Biochemist: How does a binder cover aromatic and aliphatic side chains on helices while also satisfying the charges and backbone groups of nearby loops? That is the problem at this site on a Helicobacter MnmC-like methyltransferase domain-containing protein.

The target sequence is: MDKKLLSKDGSYTYFSHLFGECYHSLKDGAYNETLHKYIYPPFYFCDFQNKPLRILDLCFGLGYNSSLAAKAYHDYPNSVCIIAPEIDRGVLEKISTLNCNFTKEQLHILAQEKPLWLAEQICLQVPFGDALEIIPGLERFDIIYLDAFSLKSTPQFWNKEFFALLYAILEERGIMMSYSTHAKIYENARESGFRVYKYKNHFCRKSSIFTKAISLTSPNLLEIF

The starting 87-residue minibinder is: SDNEEELKEALEAMKEFLKSLIEPDKLPKKAKISFAEVLMKSNLEKVKELNPELAKEVEKILNEFMKTGSEEVLKELYKKVEDYLNQ

Co-folded model of the target and the binder:
């Protein structure tokens, strides 16, 4: 049975025996990682001009990305659709035990694979299954959270073929974020056509940002050629 | 000393969260309010157990931030936590 762990920022996580890793860094904490690596960068670097937004959360996990994204976009003046594939239905019970991110009633809706409305214009869907089988059938996304387990544990989500798929489904003016700064991942992303940036902030460890045609400029970004 | 160290850890986590809400100027006000509520909950409960008087002071300022979304109130909350840690 996976064990509940308390991280430094007061958030809870689990060690996944299926993947041999924690869902989130105990050192950085789930809230810090989610906010600084995933939620905040689109607010810093993008202007979606109030168009309908589509967000891909790879993958649902313990629900931190999707839950905090819904809060961040609560006042967004157009629709927000969050799609968060997840292979392990067991995460719903883990989230229930954490007693955070979602209520038991909300988790019940997600277990039925029904759309969950987190605000009048914000919808979350958690399709259960292999992300590699789910993603090709989906429309393009403005924002992608690439938060799969590590290259070591889930190499299929970090290879060139997967980056080519992500490239195809990211909108031309879209943005993708990931915690990983591994050189091989950068190589695979660049070979697929992404512009690649190492992103630094003073709240947590460095992370990565990927774009297609849009060039980003910031003292906190280093483009990797 | 264990209680003092636990209190310090909770306050350091709260300080870090508050700084992360103050620094982004493009984050919507209602998002900051919602994040403050979520992010402070666990650590504030710990502070209530270990120093109830400090917890009341922190809660008062947090509640004012949640009503107003005022950046000045958010900075006041940060300073309150920081001052305690530096004494």
């Amino acid at each position: 049975m996976d064990k509940k762990l308390l991280s430094k920022d007061g958030s809870y996580t689990y060690f996944s025996h299926l993947f041999g890793e924690c869902y989130h860094s105990l050192k950085d904490g789930a809230y810090n990682e989610t906010l600084h690596k995933y939620i905040y960068p689109p607010f810093y670097f993008c202007d979606f001009q109030n168009k309908p937004l589509r967000i891909l959360d790879l993958c649902f996990g313990l629900g931190y990305n999707s839950s905090l994204a819904a809060k961040a976009y609560h006042d967004y003046p157009n629709s927000v659709c969050i799609i968060a594939p997840e292979i392990d239905r067991g995460v719903l019970e883990k989230i229930s035990t954490l007693n955070c991110n979602f209520t038991k009633e909300q988790l019940h809706i997600l277990a039925q694979e029904k759309p969950l409305w987190l605000a009048e214009q914000i919808c979350l869907q958690v399709p259960f299954g292999d992300a590699l089988e789910i993603i090709p059938g989906l429309e393009r996304f403005d924002i992608i959270y690439l938060d799969a387990f590590s290259l070591k544990s889930t190499p299929q989500f970090w290879n060139k073929e997967f980056f080519a798929l992500l490239y195809a489904i990211l909108e031309e003016r879209g943005i993708m974020m990931s915690y990983s700064t591994h050189a091989k991942i950068y190589e695979n992303a660049r070979e697929s056509g992404f512009r690649v940036y190492k992103y630094k902030n003073h709240f947590c460890r460095k992370s990565s940002i990927f774009t297609k045609a849009i060039s980003l400029t910031s003292p906190n970004l280093l483009e990797i050629f | 000393s264990d209680n003092e160290e636990e209190l310090k850890e909770a306050l350091e986590a709260m300080k870090e969260f508050l700084k992360s809400l103050i620094e982004p100027d493009k984050l919507p006000k209602k998002a900051k309010i919602s994040f403050a509520e979520v992010l402070m909950k666990s650590n504030l409960e710990k502070v209530k157990e270990l120093n109830p008087e400090l917890a009341k002071e922190v809660e008062k300022i947090l509640n004012e931030f949640m009503k107003t979304g005022s950046e000045e109130v958010l900075k006041e909350l940060y300073k309150k936590v920081e001052d305690y840690l530096n004494q």

Structural biologist: Each round mutates the template, meaning the best binder so far. All structures and effects on binding are a prediction model's presumably reasonable guesses, not measurements.

Biochemist: Take Lys30Glu with Val38Thr. In the binder's second helix, Lys30 rests against target Asp75, and Val38 against target Tyr31 and Lys71. Would you keep this variant or drop it?

Structural biologist: Drop it; predicted binding suffers badly. No reliable bound arrangement emerges. Charge repulsion or the loss of a nonpolar contact could be responsible, but this pair cannot separate them.

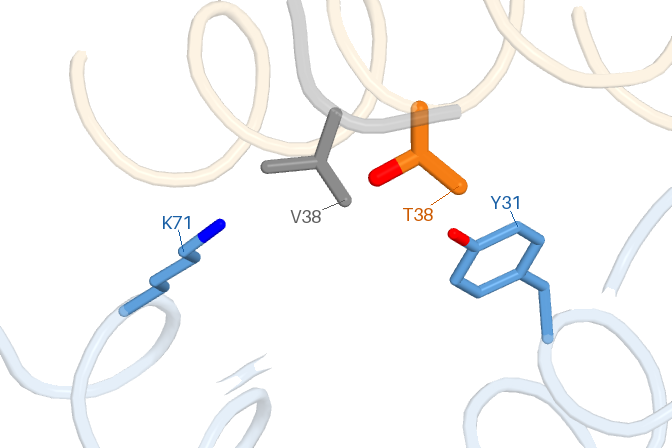
Val38Thr beside target Tyr31 and Lys71, with the old side chain gray, the new one orange and target residues blue. In every panel, a dashed line is a polar contact in that particular model; the discussion ignores those that don't recur across predictions.

Biochemist: Phe17, in the binder's first helix, touches target Asp9 and Tyr31. If Phe17Val were built, would it beat the template?

Structural biologist: Probably not; they'd be even, so the template stays. Valine only grazes target Asp9 and Asn32, but binder Ser20 gains hydrogen bonds to target Asn32 and His36, which may compensate.

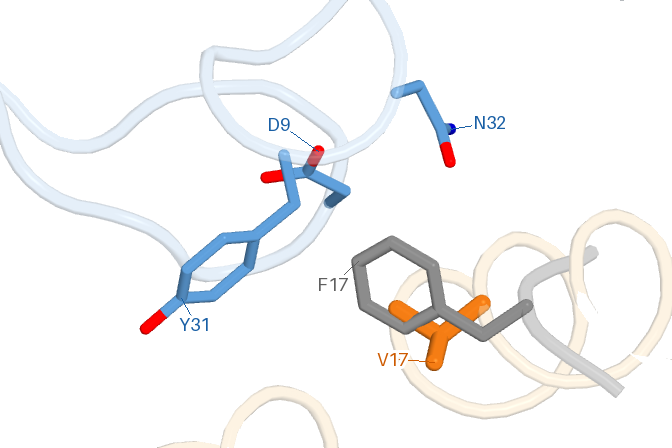
Phe17Val near target Asp9, Tyr31 and Asn32.

Biochemist: Leu39, in the binder's second helix, lies against target Tyr31 and Leu35. Is Leu39His stronger or weaker than the template?

Structural biologist: Weaker, by prediction, so leucine stays. Histidine touches target Tyr31 but not Leu35, and binder Ser42 loses its hydrogen bond to the target backbone. The polar ring may fit awkwardly here.

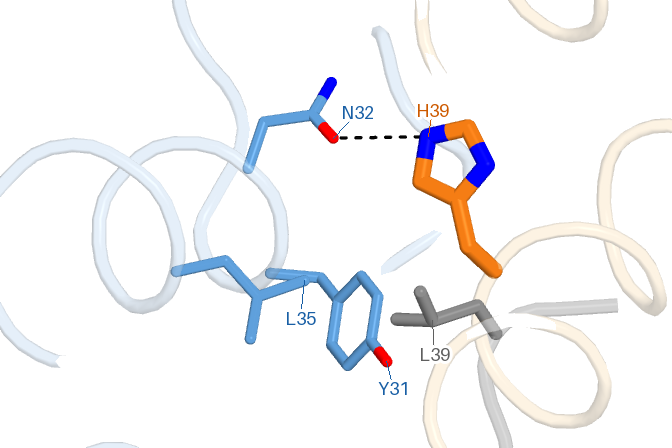
Leu39His with target Tyr31, Asn32 and Leu35.

Biochemist: How does binding shift, if at all, with Glu16Lys and Leu39Thr? These replace that same leucine and a first-helix glutamate that skims target Phe203.

Structural biologist: Predicted binding shifts upward, and both mutations enter the template. The lysine lies against target Phe203 and hydrogen-bonds to its backbone, while the threonine retains target Tyr31. Lysine's hydrocarbon stem and amine plausibly suit that double role, though neither mutation can take sole credit.

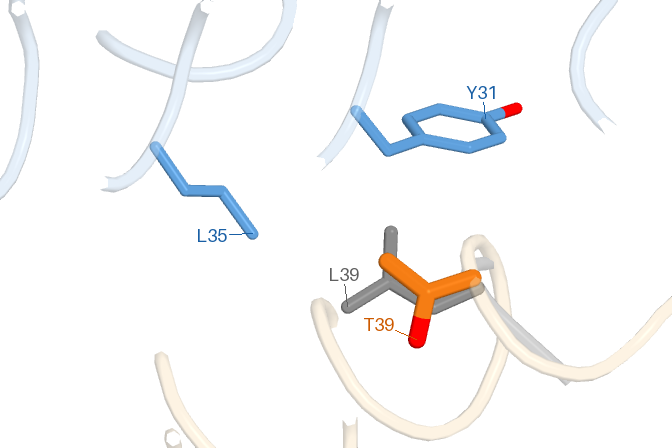
Leu39Thr beside target Tyr31 and Leu35.

Biochemist: Binder Phe17 now touches target Asp9, Tyr31 and Asn32, and Ser42, in the binder's second helix, hydrogen-bonds to the backbone of target Gly10. Keep or drop Phe17Trp with Ser42Phe?

Structural biologist: Drop it; modelled binding suffers. The tryptophan finds no stable contact, and the phenylalanine meets target Asp9 and Gly10 without that hydrogen bond. The binder moves, its Lys16 letting go of target Phe203, perhaps because of the added bulk.

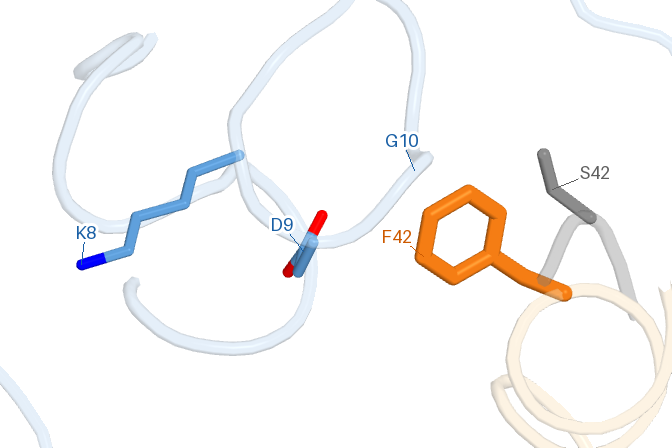
Ser42Phe near target Lys8, Asp9 and Gly10.

Biochemist: Would Glu9Gln with Ser42Asn beat the template? The first-helix glutamate has no consistent target contact, while the serine has that bond to target Gly10.

Structural biologist: Most likely, yes; predicted binding improves, and both carry forward. Asparagine preserves the backbone bond, and glutamine just brushes target Lys8. Asparagine's longer reach may give better geometry, but the contacts don't clearly explain the gain.

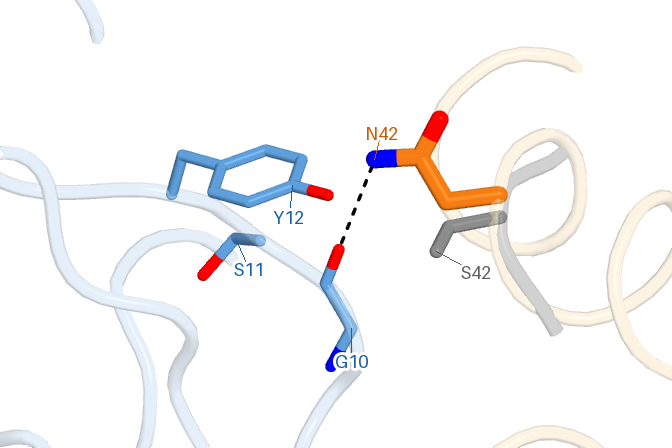
Ser42Asn with target Gly10, Ser11 and Tyr12.

Biochemist: Ser34, in the binder's second helix, sits against target Lys71. Is Ser34Pro stronger or weaker?

Structural biologist: Much weaker in the prediction, so serine stays. The contact survives, but proline lacks the backbone amide hydrogen that a helix uses, so the likely cost is to the helix itself.

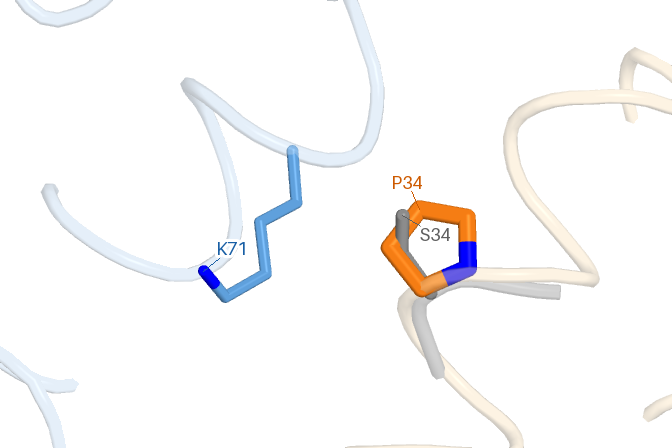
Ser34Pro beside target Lys71.

Biochemist: Can you tell me how binding shifts with Gln9Ala, replacing the glutamine that brushes target Lys8?

Structural biologist: It isn't predicted to shift, and glutamine stays. Alanine makes no lasting contact, so that brush seems dispensable. The earlier gain may therefore come from Ser42Asn, although removing binder Glu9 could also have mattered.

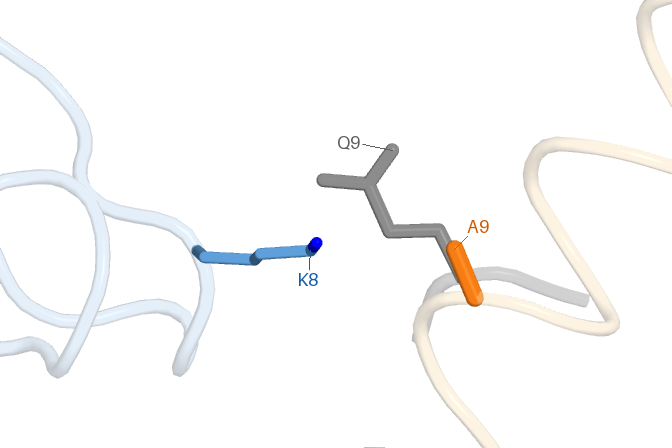
Gln9Ala near target Lys8.

Biochemist: Lys26, in the binder's loop, leans on target Tyr44, and binder Ser34 on target Lys71. Would you keep Lys26Asp with Ser34Arg?

Structural biologist: Drop it; computed binding falls sharply, and the binder cannot be placed with confidence. Arginine might crowd or repel target Lys71, and aspartate lacks lysine's long stem for lying against a ring. Either could contribute.

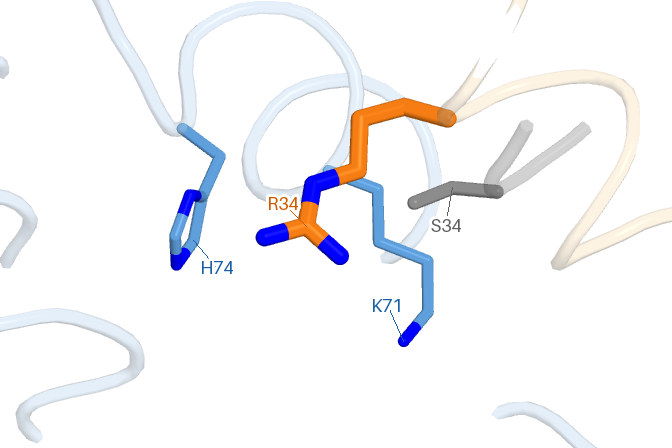
Ser34Arg with target Lys71 and His74.

Biochemist: Suppose Lys30Glu were built alone, changing the lysine against target Asp75. Would it outdo the template?

Structural biologist: Probably not; they're predicted to be even, so lysine remains. Glutamate still touches target Asp75 despite their like charges. That casts suspicion on Val38Thr in the first round, though the template has changed since.

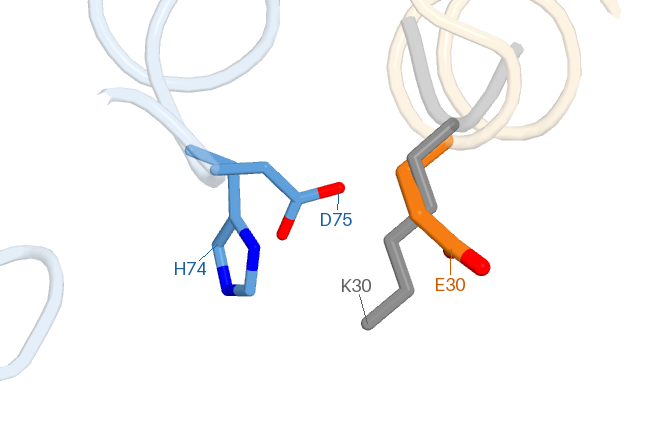
Lys30Glu near target His74 and Asp75.

Biochemist: Binder Lys16 holds target Phe203, and binder Val38 touches target Lys71. Is Lys16Trp with Val38Tyr a stronger or weaker binder?

Structural biologist: Far weaker, as modelled, so neither is kept. Tryptophan gives up target Phe203 for Lys8. Tyrosine reaches target Tyr31, Leu68 and Lys71 and hydrogen-bonds to target Asn101. Those extra contacts may be outweighed by crowding or by losing the lysine's backbone bond.

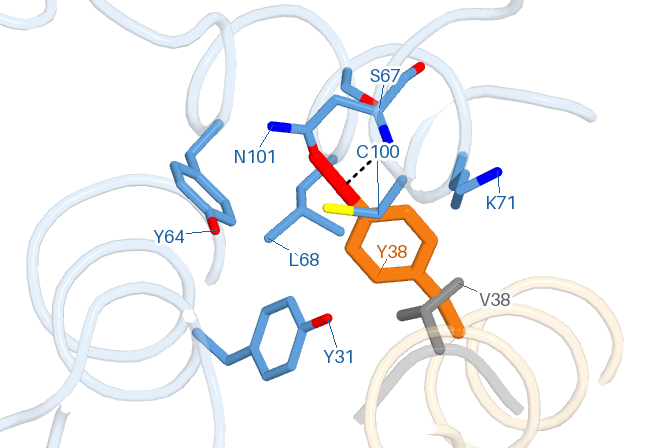
Val38Tyr among target residues including Tyr31, Leu68, Lys71 and Asn101.

Biochemist: Lys67, in the binder's third helix, has no persistent target contact. Does binding move with Lys67Glu?

Structural biologist: It isn't expected to, and the template stands. Glutamate finds no partner either, so the charge reversal is probably too remote to matter.

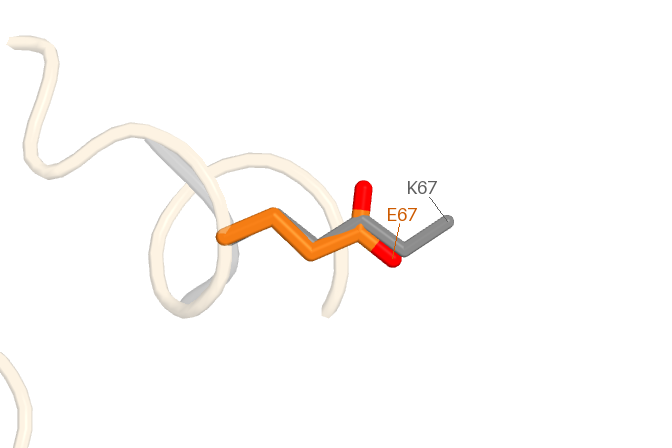
Lys67Glu, with no target residue near enough to draw.

Biochemist: Pro28, in the binder's loop, rests on target Phe43, and Ala31, in its second helix, on target Ala72. Keep or drop Pro28Tyr with Ala31Tyr?

Structural biologist: Drop it; predicted binding suffers greatly. There is no trustworthy complex to read contacts from. Large rings probably overfill space suited to compact residues, though either mutation might be responsible.

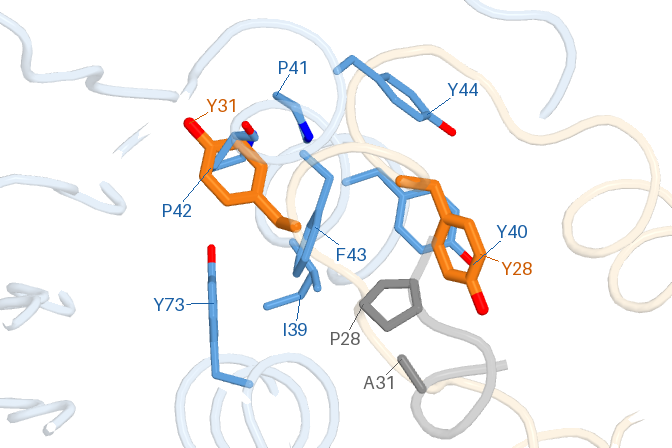
Pro28Tyr and Ala31Tyr laid onto the template's pose, near target Ile39, Tyr40, Phe43, Tyr44 and Tyr73.

Biochemist: Pro24, also in the binder's loop, touches target Tyr44. Would Pro24Gln beat the template?

Structural biologist: Most likely, yes; modelled binding improves, and this becomes the template. Glutamine lies against target Tyr40 and hydrogen-bonds to target Tyr44, as does the backbone of binder Asp25. Binder Ser20 gains a bond to target His36, although binder Phe17 loses its contacts. An amide on a freer loop may suit tyrosines, which offer both rings and hydroxyls.

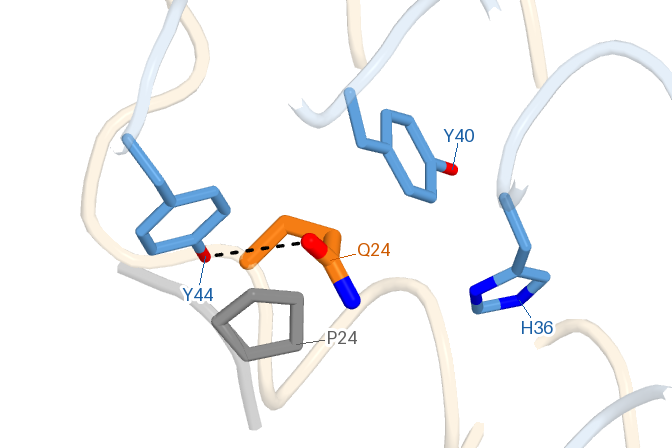
Pro24Gln with target His36, Tyr40 and Tyr44.

Biochemist: Glu23, in the binder's first helix, touches target Phe203 and bonds through its backbone to target Tyr44. Is Glu23Pro stronger or weaker?

Structural biologist: Neither; it's predicted to be about on par, so glutamate stays. Proline only skims target Tyr44, and binder Lys19 leaves target Phe203. The helix's end may tolerate proline, but the contacts don't explain why those losses cost so little.

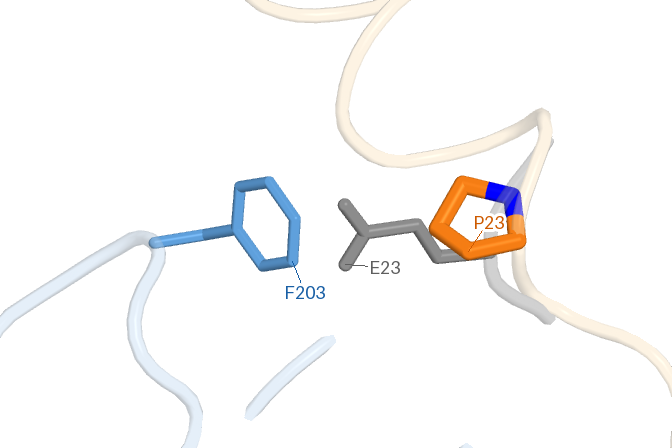
Glu23Pro beside target Phe203.

Biochemist: How does binding shift with Gln24Asp and Asn43Met? The glutamine engages target Tyr40 and Tyr44, and the second-helix asparagine hydrogen-bonds to the backbone of target Asp9.

Structural biologist: Steeply downward in the prediction, so both are discarded. Aspartate still bonds to target Tyr44 but leaves Tyr40, while methionine touches target Asp9 without the hydrogen bond. The bonds recently gained by binder Ser20 and Asp25 also vanish. The weakened polar network probably matters, but the blame cannot be divided.

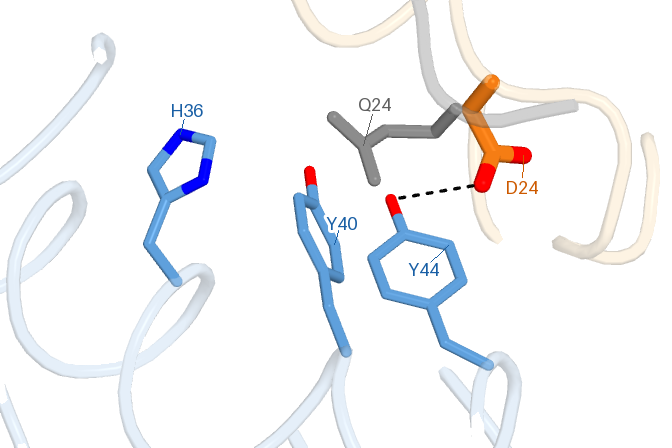
Gln24Asp near target His36, Tyr40 and Tyr44.

Biochemist: Which design comes out best overall?

Structural biologist: The one carrying Glu9Gln, Glu16Lys, Pro24Gln, Leu39Thr and Ser42Asn. It is predicted to bind far better than the start, with a confidently modelled interface.

Its sequence is: SDNEEELKQALEAMKKFLKSLIEQDKLPKKAKISFAEVTMKNNLEKVKELNPELAKEVEKILNEFMKTGSEEVLKELYKKVEDYLNQ

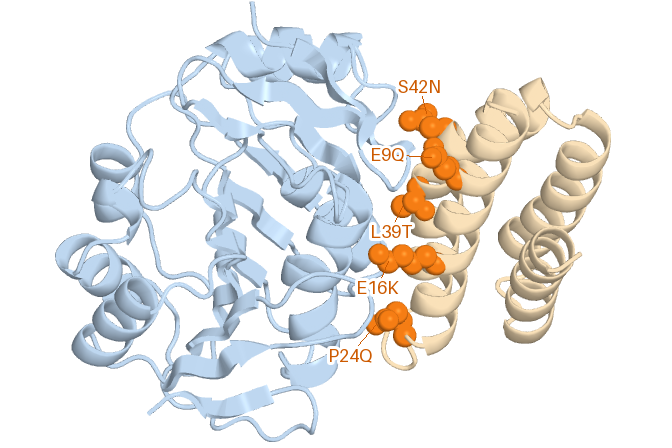
The final complex, with the target pale blue, the binder pale orange and side chains that differ from the start as orange spheres.

Biochemist: So what does this target want from a binder?

Structural biologist: The predictions favor a nonpolar center bordered by hydrogen bonds. Binder Phe35 sits among target Leu35, Ile39, Tyr40, Leu68, Lys71 and Ala72, and binder Leu27 covers target Tyr40 and Phe43, though neither binder position is varied. Compact side chains at binder positions 28, 31, 34, 38 and 39 complete that surface.

Around it, they favor glutamine at binder position 24 for the target's tyrosines, the only gain traced to a single mutation. With less certainty, they favor binder Lys16, Asn42 and Asn43, bonding to the target backbone at Phe203, Gly10 and Asp9 respectively. Binder positions 9, 17, 23, 30 and 67 tolerate the single replacements tried.

They argue against proline at binder position 34 and histidine at 39. On the evidence of paired mutations, they also disfavor putting bulky residues in the compact positions or trading the side chains that bond to the target's backbone for hydrophobic ones.